# Changing an antibody Fv against a bacterial acyl carrier protein

The target is a bacterial acyl carrier protein: MTRDEIFARIADLLVEMFELNRDDITLQSHLVNDLDLDSIDAIDMVVKLQEITGKRVPEDQLRKVRTIADVVDLVQAQLAQA

The starting Fv, numbered sequentially along each chain, is: VH: EVQLVESGGGLVQPGGSLRLSCAASGFTRSNPTMSWVRQAPGKGLEWVSVISGAGTISYADSVKGRFTISRHNSKNTLYLQMNSLRAEDTAVYYCARWSFGFDVWGQGTTVTVSS VL: DIVMTQSPSFLSASVGDRVTITCRASQGVSGFLAWYQQKPGKAPKLLIYAIDTLQSGVPSRFSGSGSGTEFTLTISSLQPEDFATYYCQQLTGSLIITFGQGTKLEIK

In silico complex, binder last:
């Protein structure tokens, strides 16, 4: 998947799970400060993303995530694995 | 300016019931992760229950089957229904918003369970 | 259930001291470990989240570290306003939340 495709999938997932406005979701959007999401929301999102990617995301990498770009980077790195 | 205000505390006999409310304001979303945390007199913090934005609910073992967390669909109001109350449930009950930890707290409401 | 055990339970220190409080989990916890400060008659205040990330508005003399089952809160130079009780708190992937028993920090 390209970065644009990963972003679109994450944005659609966030709208579906958390009733967010799609227009508020950008790569620069801060999960907490801009979107008012939390670490439990991140756990729920990662569970859904693992269903899509088939790849496990270590929990300790999640604690460093702050922006949508960080989520995209995390997913992109996991998809690059064999 | 996010604010949480608890209400509904009081004196109740063992075996009784009480419903706590938490009014939330200043949030940008209608479904933030919310929790109840309690503190018995002179004791430490004890987590009670959480409800996530996705609607996932979890309880401490000490309250499972007796307490119910819920929120009002059209209001920024969190509830804790407490049934079968015991003396050890005596505490200040805080409403708290979860971000990457409990970053917003109310002032607390006091529940006293005494015969 | 995960038990969070803090050491020490009580600590007496002087202004300017470096203070370290340890939190040990009975089994491995997520990366969402947090530290709180509570003063008498007040609600707790979040200091550190995600093990080592400083909450906005918290002085830089506070820091967190650790991994696996052992975590520390450090105050690099104790100030008069730092007298309080400190709690660690963990979150599991099954949404179970547990606090440590607390550490009361007193002025010497």
């Amino acid at each position: 998947m390209t970065r644009d495709e990963i972003f679109a999938r994450i944005a659609d997932l966030l709208v579906e799970m958390f009733e967010l406005n799609r227009d508020d979701i950008t790569l620069q959007s801060h999960l907490v400060n801009d979107l008012d999401l939390d670490s439990i929301d991140a756990i729920d999102m990662v569970v859904k993303l693992q269903e899509i990617t088939g790849k496990r995301v270590p929990e300790d990498q999640l604690r460093k995530v702050r922006t949508i770009a960080d989520v995209v980077d995390l997913v992109q790195a996991q998809l690059a694995q064999a | 300016e996010v604010q949480l205000v608890e209400s509904g505390g009081g004196l109740v006999q063992p075996g009784g019931s009480l419903r706590l409310s938490c009014a939330a304001s200043g949030f940008t979303r209608s479904n933030p992760t919310m929790s109840w945390v309690r503190q018995a007199p002179g004791k430490g913090l004890e987590w009670v229950s959480v409800i996530s934005g996705a609607g996932t609910i979890s309880y401490a073992d000490s309250v499972k089957g007796r307490f119910t967390i819920s929120r009002h669909n059209s209001k920024n109001t969190l509830y804790l229904q407490m049934n079968s109350l015991r003396a050890e449930d005596t505490a200040v009950y805080y409403c708290a918003r979860w971000s990457f930890g409990f970053d917003v707290w109310g002032q607390g409401t006091t529940v006293t369970v005494s015969s | 259930d995960i038990v969070m055990t803090q050491s020490p339970s009580f600590l007496s220190a002087s202004v300017g001291d470096r203070v370290t409080i340890t939190c040990r989990a009975s089994q491995g916890v997520s990366g969402f470990l947090a530290w709180y400060q509570q003063k008498p008659g007040k609600a707790p205040k979040l200091l550190i989240y995600a093990i080592d990330t400083l909450q906005s508005g918290v002085p830089s003399r506070f820091s967190g570290s650790g991994s696996g089952t052992e975590f520390t809160l450090t105050i690099s130079s104790l100030q008069p306003e730092d007298f309080a009780t400190y709690y660690c708190q963990q979150l599991t992937g099954s949404l179970i939340i547990t606090f440590g028993q607390g550490t009361k920090l007193e002025i010497k």

Every structure here, and every effect of a change, is predicted rather than measured.

## Trial 1: heavy F27I

Heavy F27, in CDR-H1, has no steady contact with the target. With isoleucine there, the design ranks better and becomes the working design. Heavy I27 makes no steady contact either, but heavy A54 gains packing against target F18, while heavy T28 loses its hydrogen bond to target D36. The benefit may come indirectly, from how the loops settle.

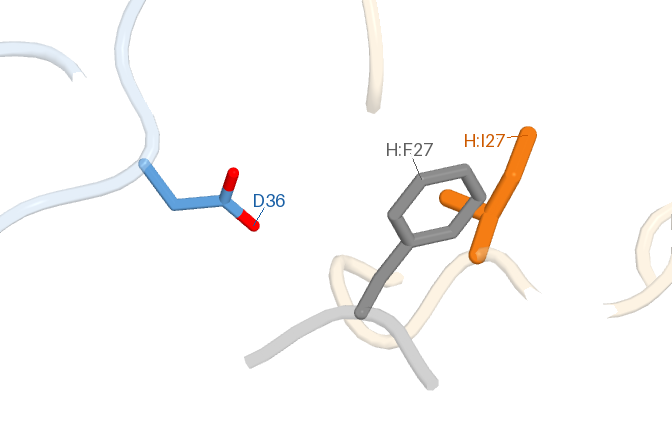
Heavy F27I near target D36, with the old side chain gray, the new one orange and target residues blue. These views use one predicted model apiece and draw its polar contacts as dashes; only those that persist from model to model count as bonds in the text.

## Trial 2: heavy R29N, T33I and F100G, light L91Y

Heavy R29 contacts target D36 and L37 and forms salt bridges with D38 and D41. Heavy T33 hydrogen-bonds to target D38 and lies against I40. Heavy F100 rests on target V32 and S39, and light L91 on I40 and I43.

The variant ranks far worse and is dropped. The model cannot place it confidently. Charge pairing, hydrogen bonding and packing are all altered at once, so no single change can be blamed.

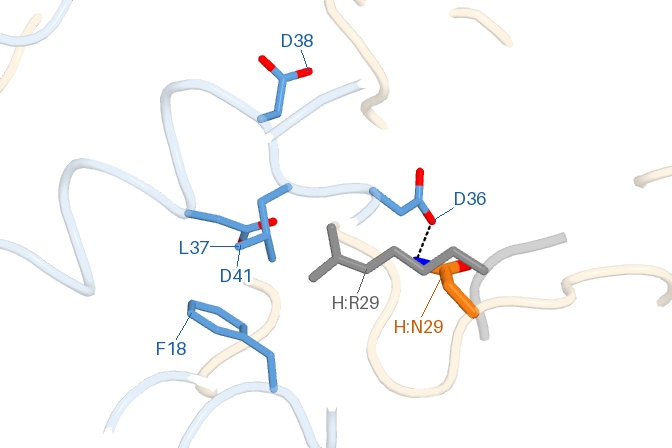
Heavy R29N with target F18, D36, L37, D38 and D41.

## Trial 3: light F32W

Light F32, in CDR-L1, lies against target S39, I43, L62 and R63. Tryptophan ranks about the same, so phenylalanine stays. The larger ring keeps those contacts except L62, and light D52 loses its salt bridge to target R63. The patch seems to accept extra aromatic bulk without rewarding it.

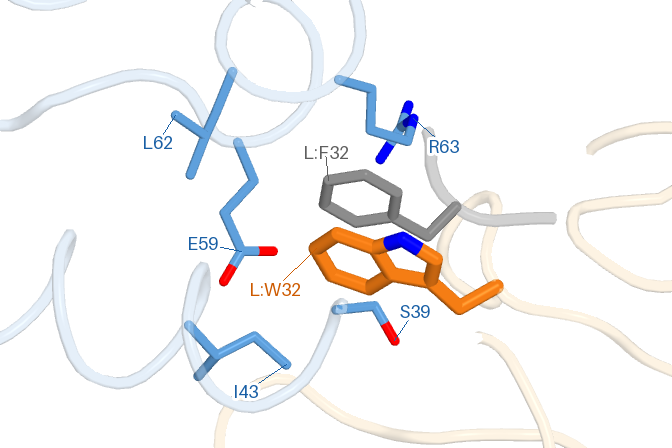
Light F32W with target S39, I43, E59, L62 and R63.

## Trial 4: light L95V

Light L95, in CDR-L3, meets the hydrophobic pair of target I40 and I43. Shortening it to valine leaves the ranking essentially level, and leucine is kept. Valine still reaches I40 but not I43, suggesting that this particular contact with I43 is dispensable.

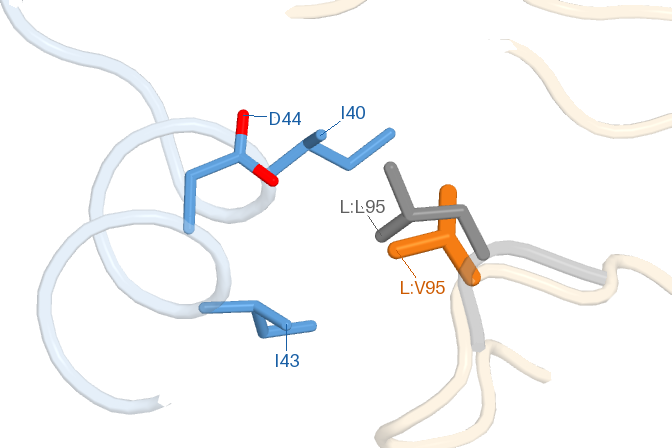
Light L95V with target I40, I43 and D44.

## Trial 5: heavy T33Y, light I51N

Heavy T33 hydrogen-bonds to target D38 and sits against I40, while light I51 only grazes target R63. Together the changes rank far worse and are discarded. No reliable pose emerges. Crowding by the tyrosine is plausible, given how closely threonine meets the target, but it is not tested alone.

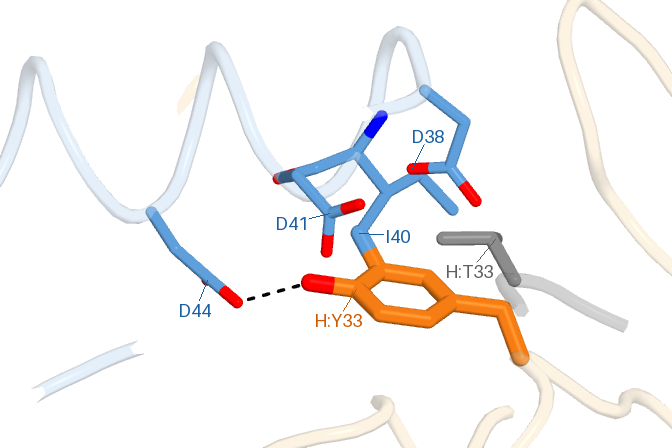
Heavy T33Y with target D38, I40, D41 and D44.

## Trial 6: light I51H

Light I51, with its slight contact to target R63, now changes by itself. The ranking hardly moves, and isoleucine remains. Histidine also just brushes R63, and the salt bridge from light D52 to R63 disappears. This tolerance points toward heavy T33Y as the problem in trial 5, though histidine is an imperfect stand-in for asparagine.

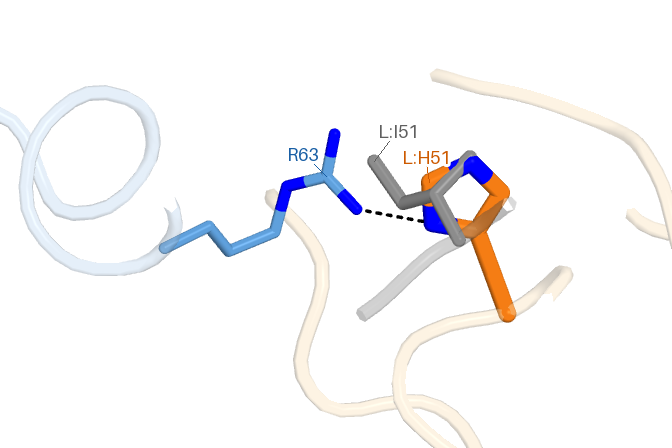
Light I51H beside target R63.

## Trial 7: heavy S99G, light S30R, F32Y and G93P

Heavy S99 hydrogen-bonds through its backbone to target S39. Light S30 rests against target E59, light G93 makes a backbone hydrogen bond to E59, and light F32 covers target S39, I43, L62 and R63.

The set ranks about level with the working design and is not adopted. Heavy G99 keeps the bonds to S39, which need no side chain. Light R30 contacts E59 but brings its positive charge close to target R56. Light Y32 packs only against I43, and light P93, lacking a backbone NH, loses the E59 bond. Gains and losses may be cancelling.

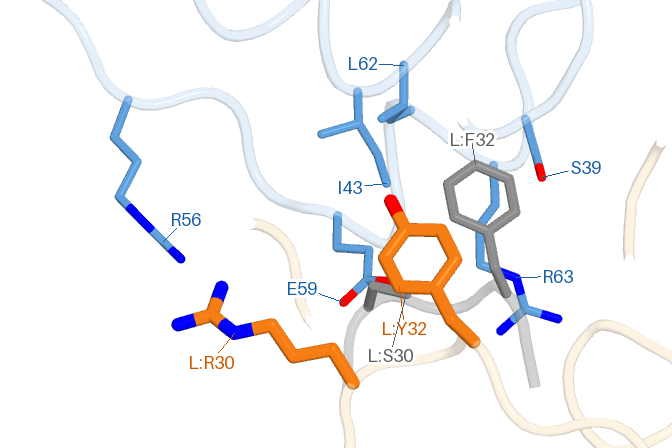
Light F32Y and S30R with target S39, I43, R56, E59, L62 and R63.

## Trial 8: heavy R29S and T56K

Heavy R29 lies along target D36 and L37, pairing its charge with D38 and D41. Heavy T56, in CDR-H2, hydrogen-bonds to target D44. This variant ranks worse and is set aside.

Heavy S29 retains only packing against D36, and heavy K56 scarcely reaches D44. Heavy A54 also loses its packing on target D44, as does light L95 on I43. Either change could be responsible, but a positive charge added elsewhere does not appear to replace well-placed salt bridges and hydrogen bonds.

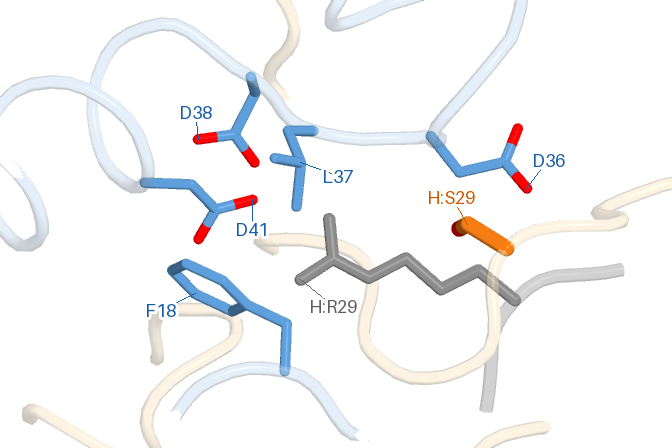
Heavy R29S with target F18, D36, L37, D38 and D41.

## Trial 9: heavy G53Q

Heavy G53 makes only glancing contact with target M17, F18 and D41. Glutamine ranks no differently to speak of, so glycine stays. The new side chain hydrogen-bonds to target D41 and the backbone of D36. However, heavy R29 trades its salt bridge with D38 for one with D36, and heavy A54 loses packing against target D44. The new bonds may simply offset what they displace.

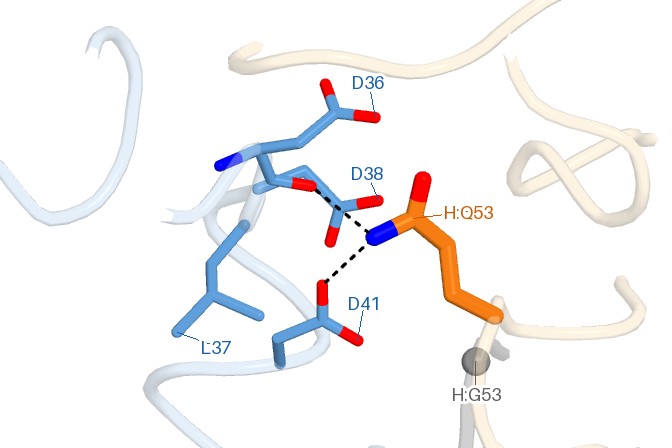
Heavy G53Q with target D36, L37, D38 and D41.

## Trial 10: light A50D

Light A50, in CDR-L2, is in faint contact with target R63. Aspartate ranks better and enters the working design. Yet light D50 makes no steady target contact, and light D52 loses its salt bridge to R63. A negative charge near that arginine could help at longer range, but the contacts do not explain the gain.

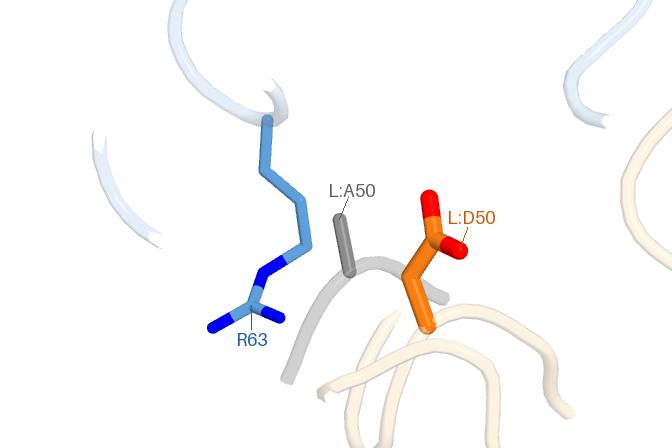
Light A50D near target R63.

## Trial 11: heavy T33S, light G28P, T92S and I97L

Heavy T33 hydrogen-bonds to target D38 and contacts I40. Light T92 skims target I43, while light G28 and I97 have no steady target contact.

The combination ranks better, and all of it is carried forward. Heavy S33 keeps threonine's contacts and adds a backbone hydrogen bond to D38 and a hydrogen bond to target D41. Heavy R29 gains a salt bridge to target D36. The changed light residues still make little or no contact. Removing a methyl group may let the hydroxyl fit between the aspartates, although the credit belongs to the group.

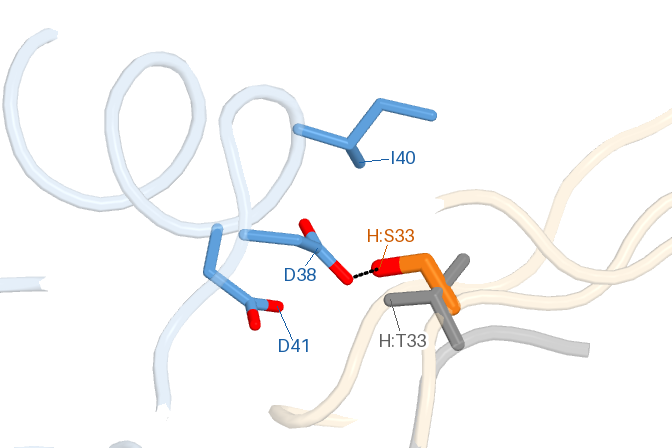
Heavy T33S with target D38, I40 and D41.

## Trial 12: light F32D

The ring of light F32 spans target S39, I43, L62 and R63. With aspartate in its place the design ranks worse, and phenylalanine is retained. Light D32 only brushes S39 and forms no salt bridge with R63. Heavy R29 also loses its bridge to target D36 and its packing on L37 and D38. A short, charged side chain probably cannot cover this partly hydrophobic surface as a large ring does.

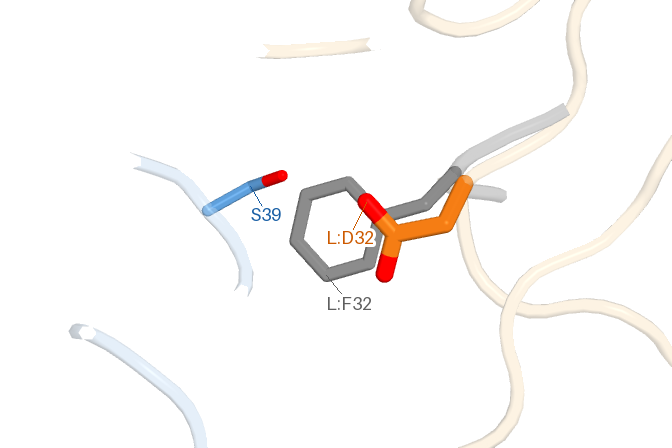
Light F32D near target S39, with the old binder laid onto the new pose.

## Trial 13: heavy S99I, light F32H, L91N and G93S

Heavy S99 and light G93 make backbone hydrogen bonds to target S39 and E59, respectively. Light F32 covers target S39, I43, L62 and R63, and light L91 contacts I40 and I43.

This set ranks far worse and is rejected. The backbone bonds survive, light S93 adds a bond to E59, and light H32 loses only L62. Light N91, however, has little contact with either isoleucine. Heavy R29 loses its salt bridge to target D38, and heavy T56 its hydrogen bond to K48. A polar amide facing the hydrophobic pair is a likely cost, though it is not isolated.

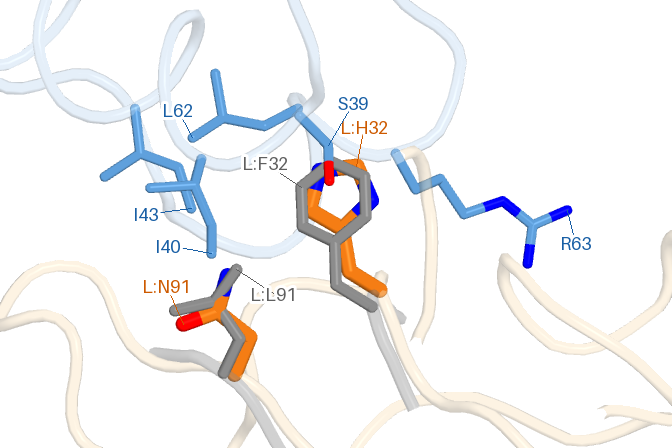
Light F32H and L91N with target S39, I40, I43, L62 and R63.

## Trial 14: heavy I57T and S99G

Heavy I57 has no steady target contact, and heavy S99 bonds through its backbone to target S39. The pair ranks better, so the working design takes both changes.

Heavy T57 remains out of steady contact, and heavy G99 now only grazes target D38 and S39. Heavy V50 gains packing against target I40, while heavy R29 and F100 lose some of theirs. Glycine may let CDR-H3 relax, but it also appeared in the neutral trial 7, and the contacts leave this gain unexplained.

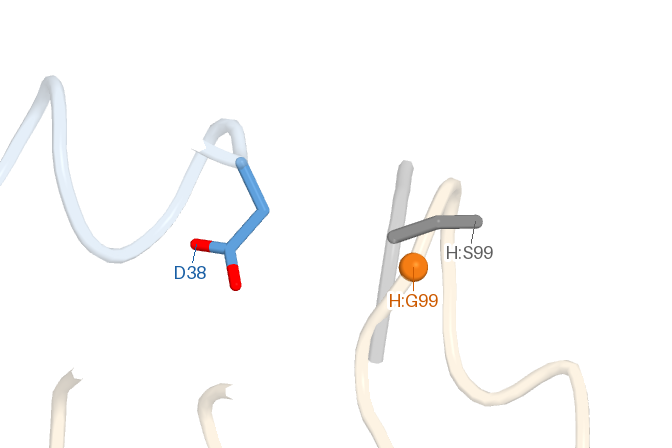
Heavy S99G near target D38.

## Trial 15: heavy S33I and W98Q

Heavy S33 hydrogen-bonds to target D38 and D41 and touches I40. Heavy W98 lies against target D38 and I40 and hydrogen-bonds to S39. Changing both ranks far worse, and neither change is kept. The predicted placement becomes uncertain. Isoleucine lacks the hydroxyl and glutamine the broad ring, so either loss could undermine the grip around I40.

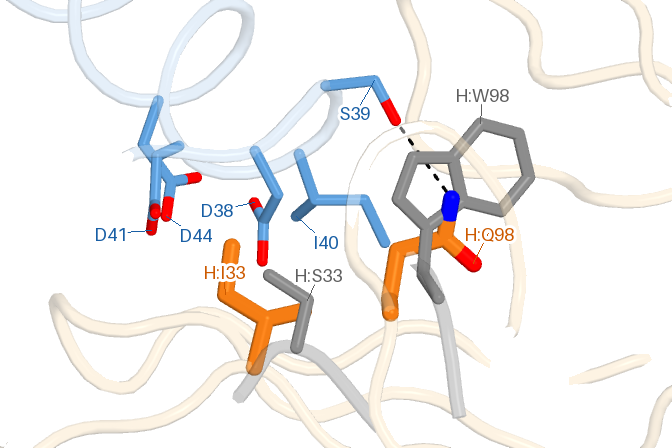
Heavy S33I and W98Q with target D38, S39, I40, D41 and D44.

## Trial 16: light F32Y and D50E

Light F32 contacts target S39, I43, L62 and R63, and light D50 now makes a backbone hydrogen bond to R63. The result ranks much the same, leaving the working design as it is. Tyrosine keeps the ring's contacts and glutamate keeps the backbone bond, although light I51 loses its packing against R63. Preserving aromatic character and negative charge seems sufficient here.

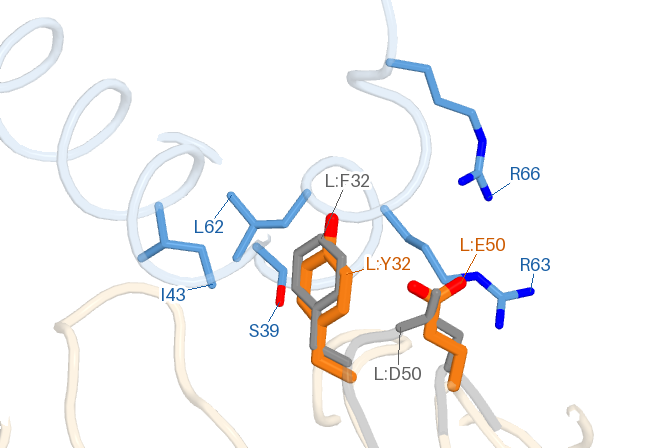
Light F32Y and D50E with target S39, I43, L62, R63 and R66.

## Trial 17: heavy P32N

Heavy P32 lies at the edge of contact with target D38. Asparagine brings no real shift in rank, and proline stays. Heavy N32 is just as marginal, and heavy R29 loses its salt bridge to D38. That bridge alone does not appear decisive.

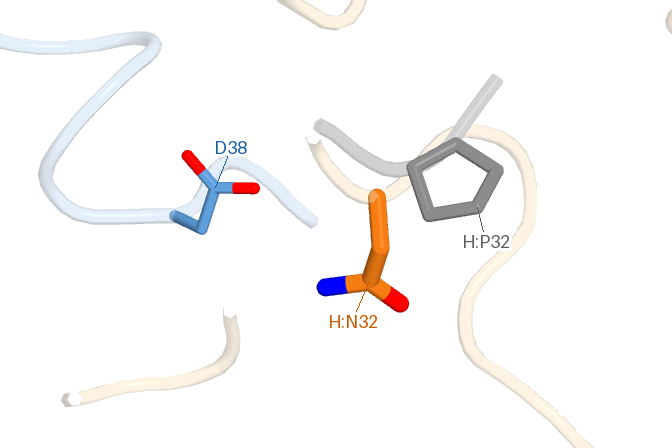
Heavy P32N beside target D38.

## The final design

The best design is the one from trial 14, which ranks far better than the start and has a confidently predicted interface. It carries heavy F27I, T33S, I57T and S99G, and light G28P, A50D, T92S and I97L.

Its sequence is: VH: EVQLVESGGGLVQPGGSLRLSCAASGITRSNPSMSWVRQAPGKGLEWVSVISGAGTTSYADSVKGRFTISRHNSKNTLYLQMNSLRAEDTAVYYCARWGFGFDVWGQGTTVTVSS VL: DIVMTQSPSFLSASVGDRVTITCRASQPVSGFLAWYQQKPGKAPKLLIYDIDTLQSGVPSRFSGSGSGTEFTLTISSLQPEDFATYYCQQLSGSLILTFGQGTKLEIK

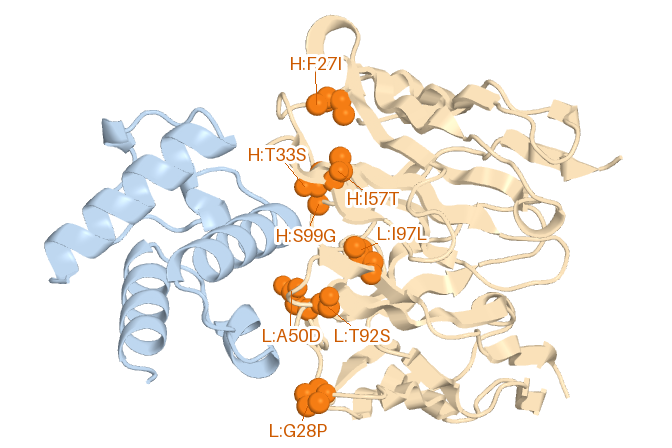
The final complex, with the target pale blue, the binder pale orange and the side chains that differ from the start as orange spheres.

## What this target wants from a binder

At the acidic stretch of target D36, D38 and D41, the predictions favor arginine at heavy 29 and a small hydroxyl side chain at heavy 33, where the best design has serine. Heavy S52 and T56 supply further hydrogen bonds to target D44, with T56 also reaching K48.

Target I40 and I43 are best met by hydrophobic side chains. Heavy W98 and V50 contact I40, and light L91 and L95 contact both, with valine tolerated at light 95. Heavy F100 covers target V32. Light 32 favors a large aromatic ring across target S39, I43, L62 and R63, with phenylalanine, tyrosine and tryptophan ranking similarly. Near R63, an acidic residue at light 50 is favored, though without a salt bridge to account for it.

The clearest thing to avoid is aspartate at light 32. The predictions also disfavor larger side chains at heavy 33 and replacing heavy R29, heavy W98 or light L91, although those changes were only tried in combinations. Extra hydrogen bonds do not guarantee a better rank, and changes with little direct contact can improve it.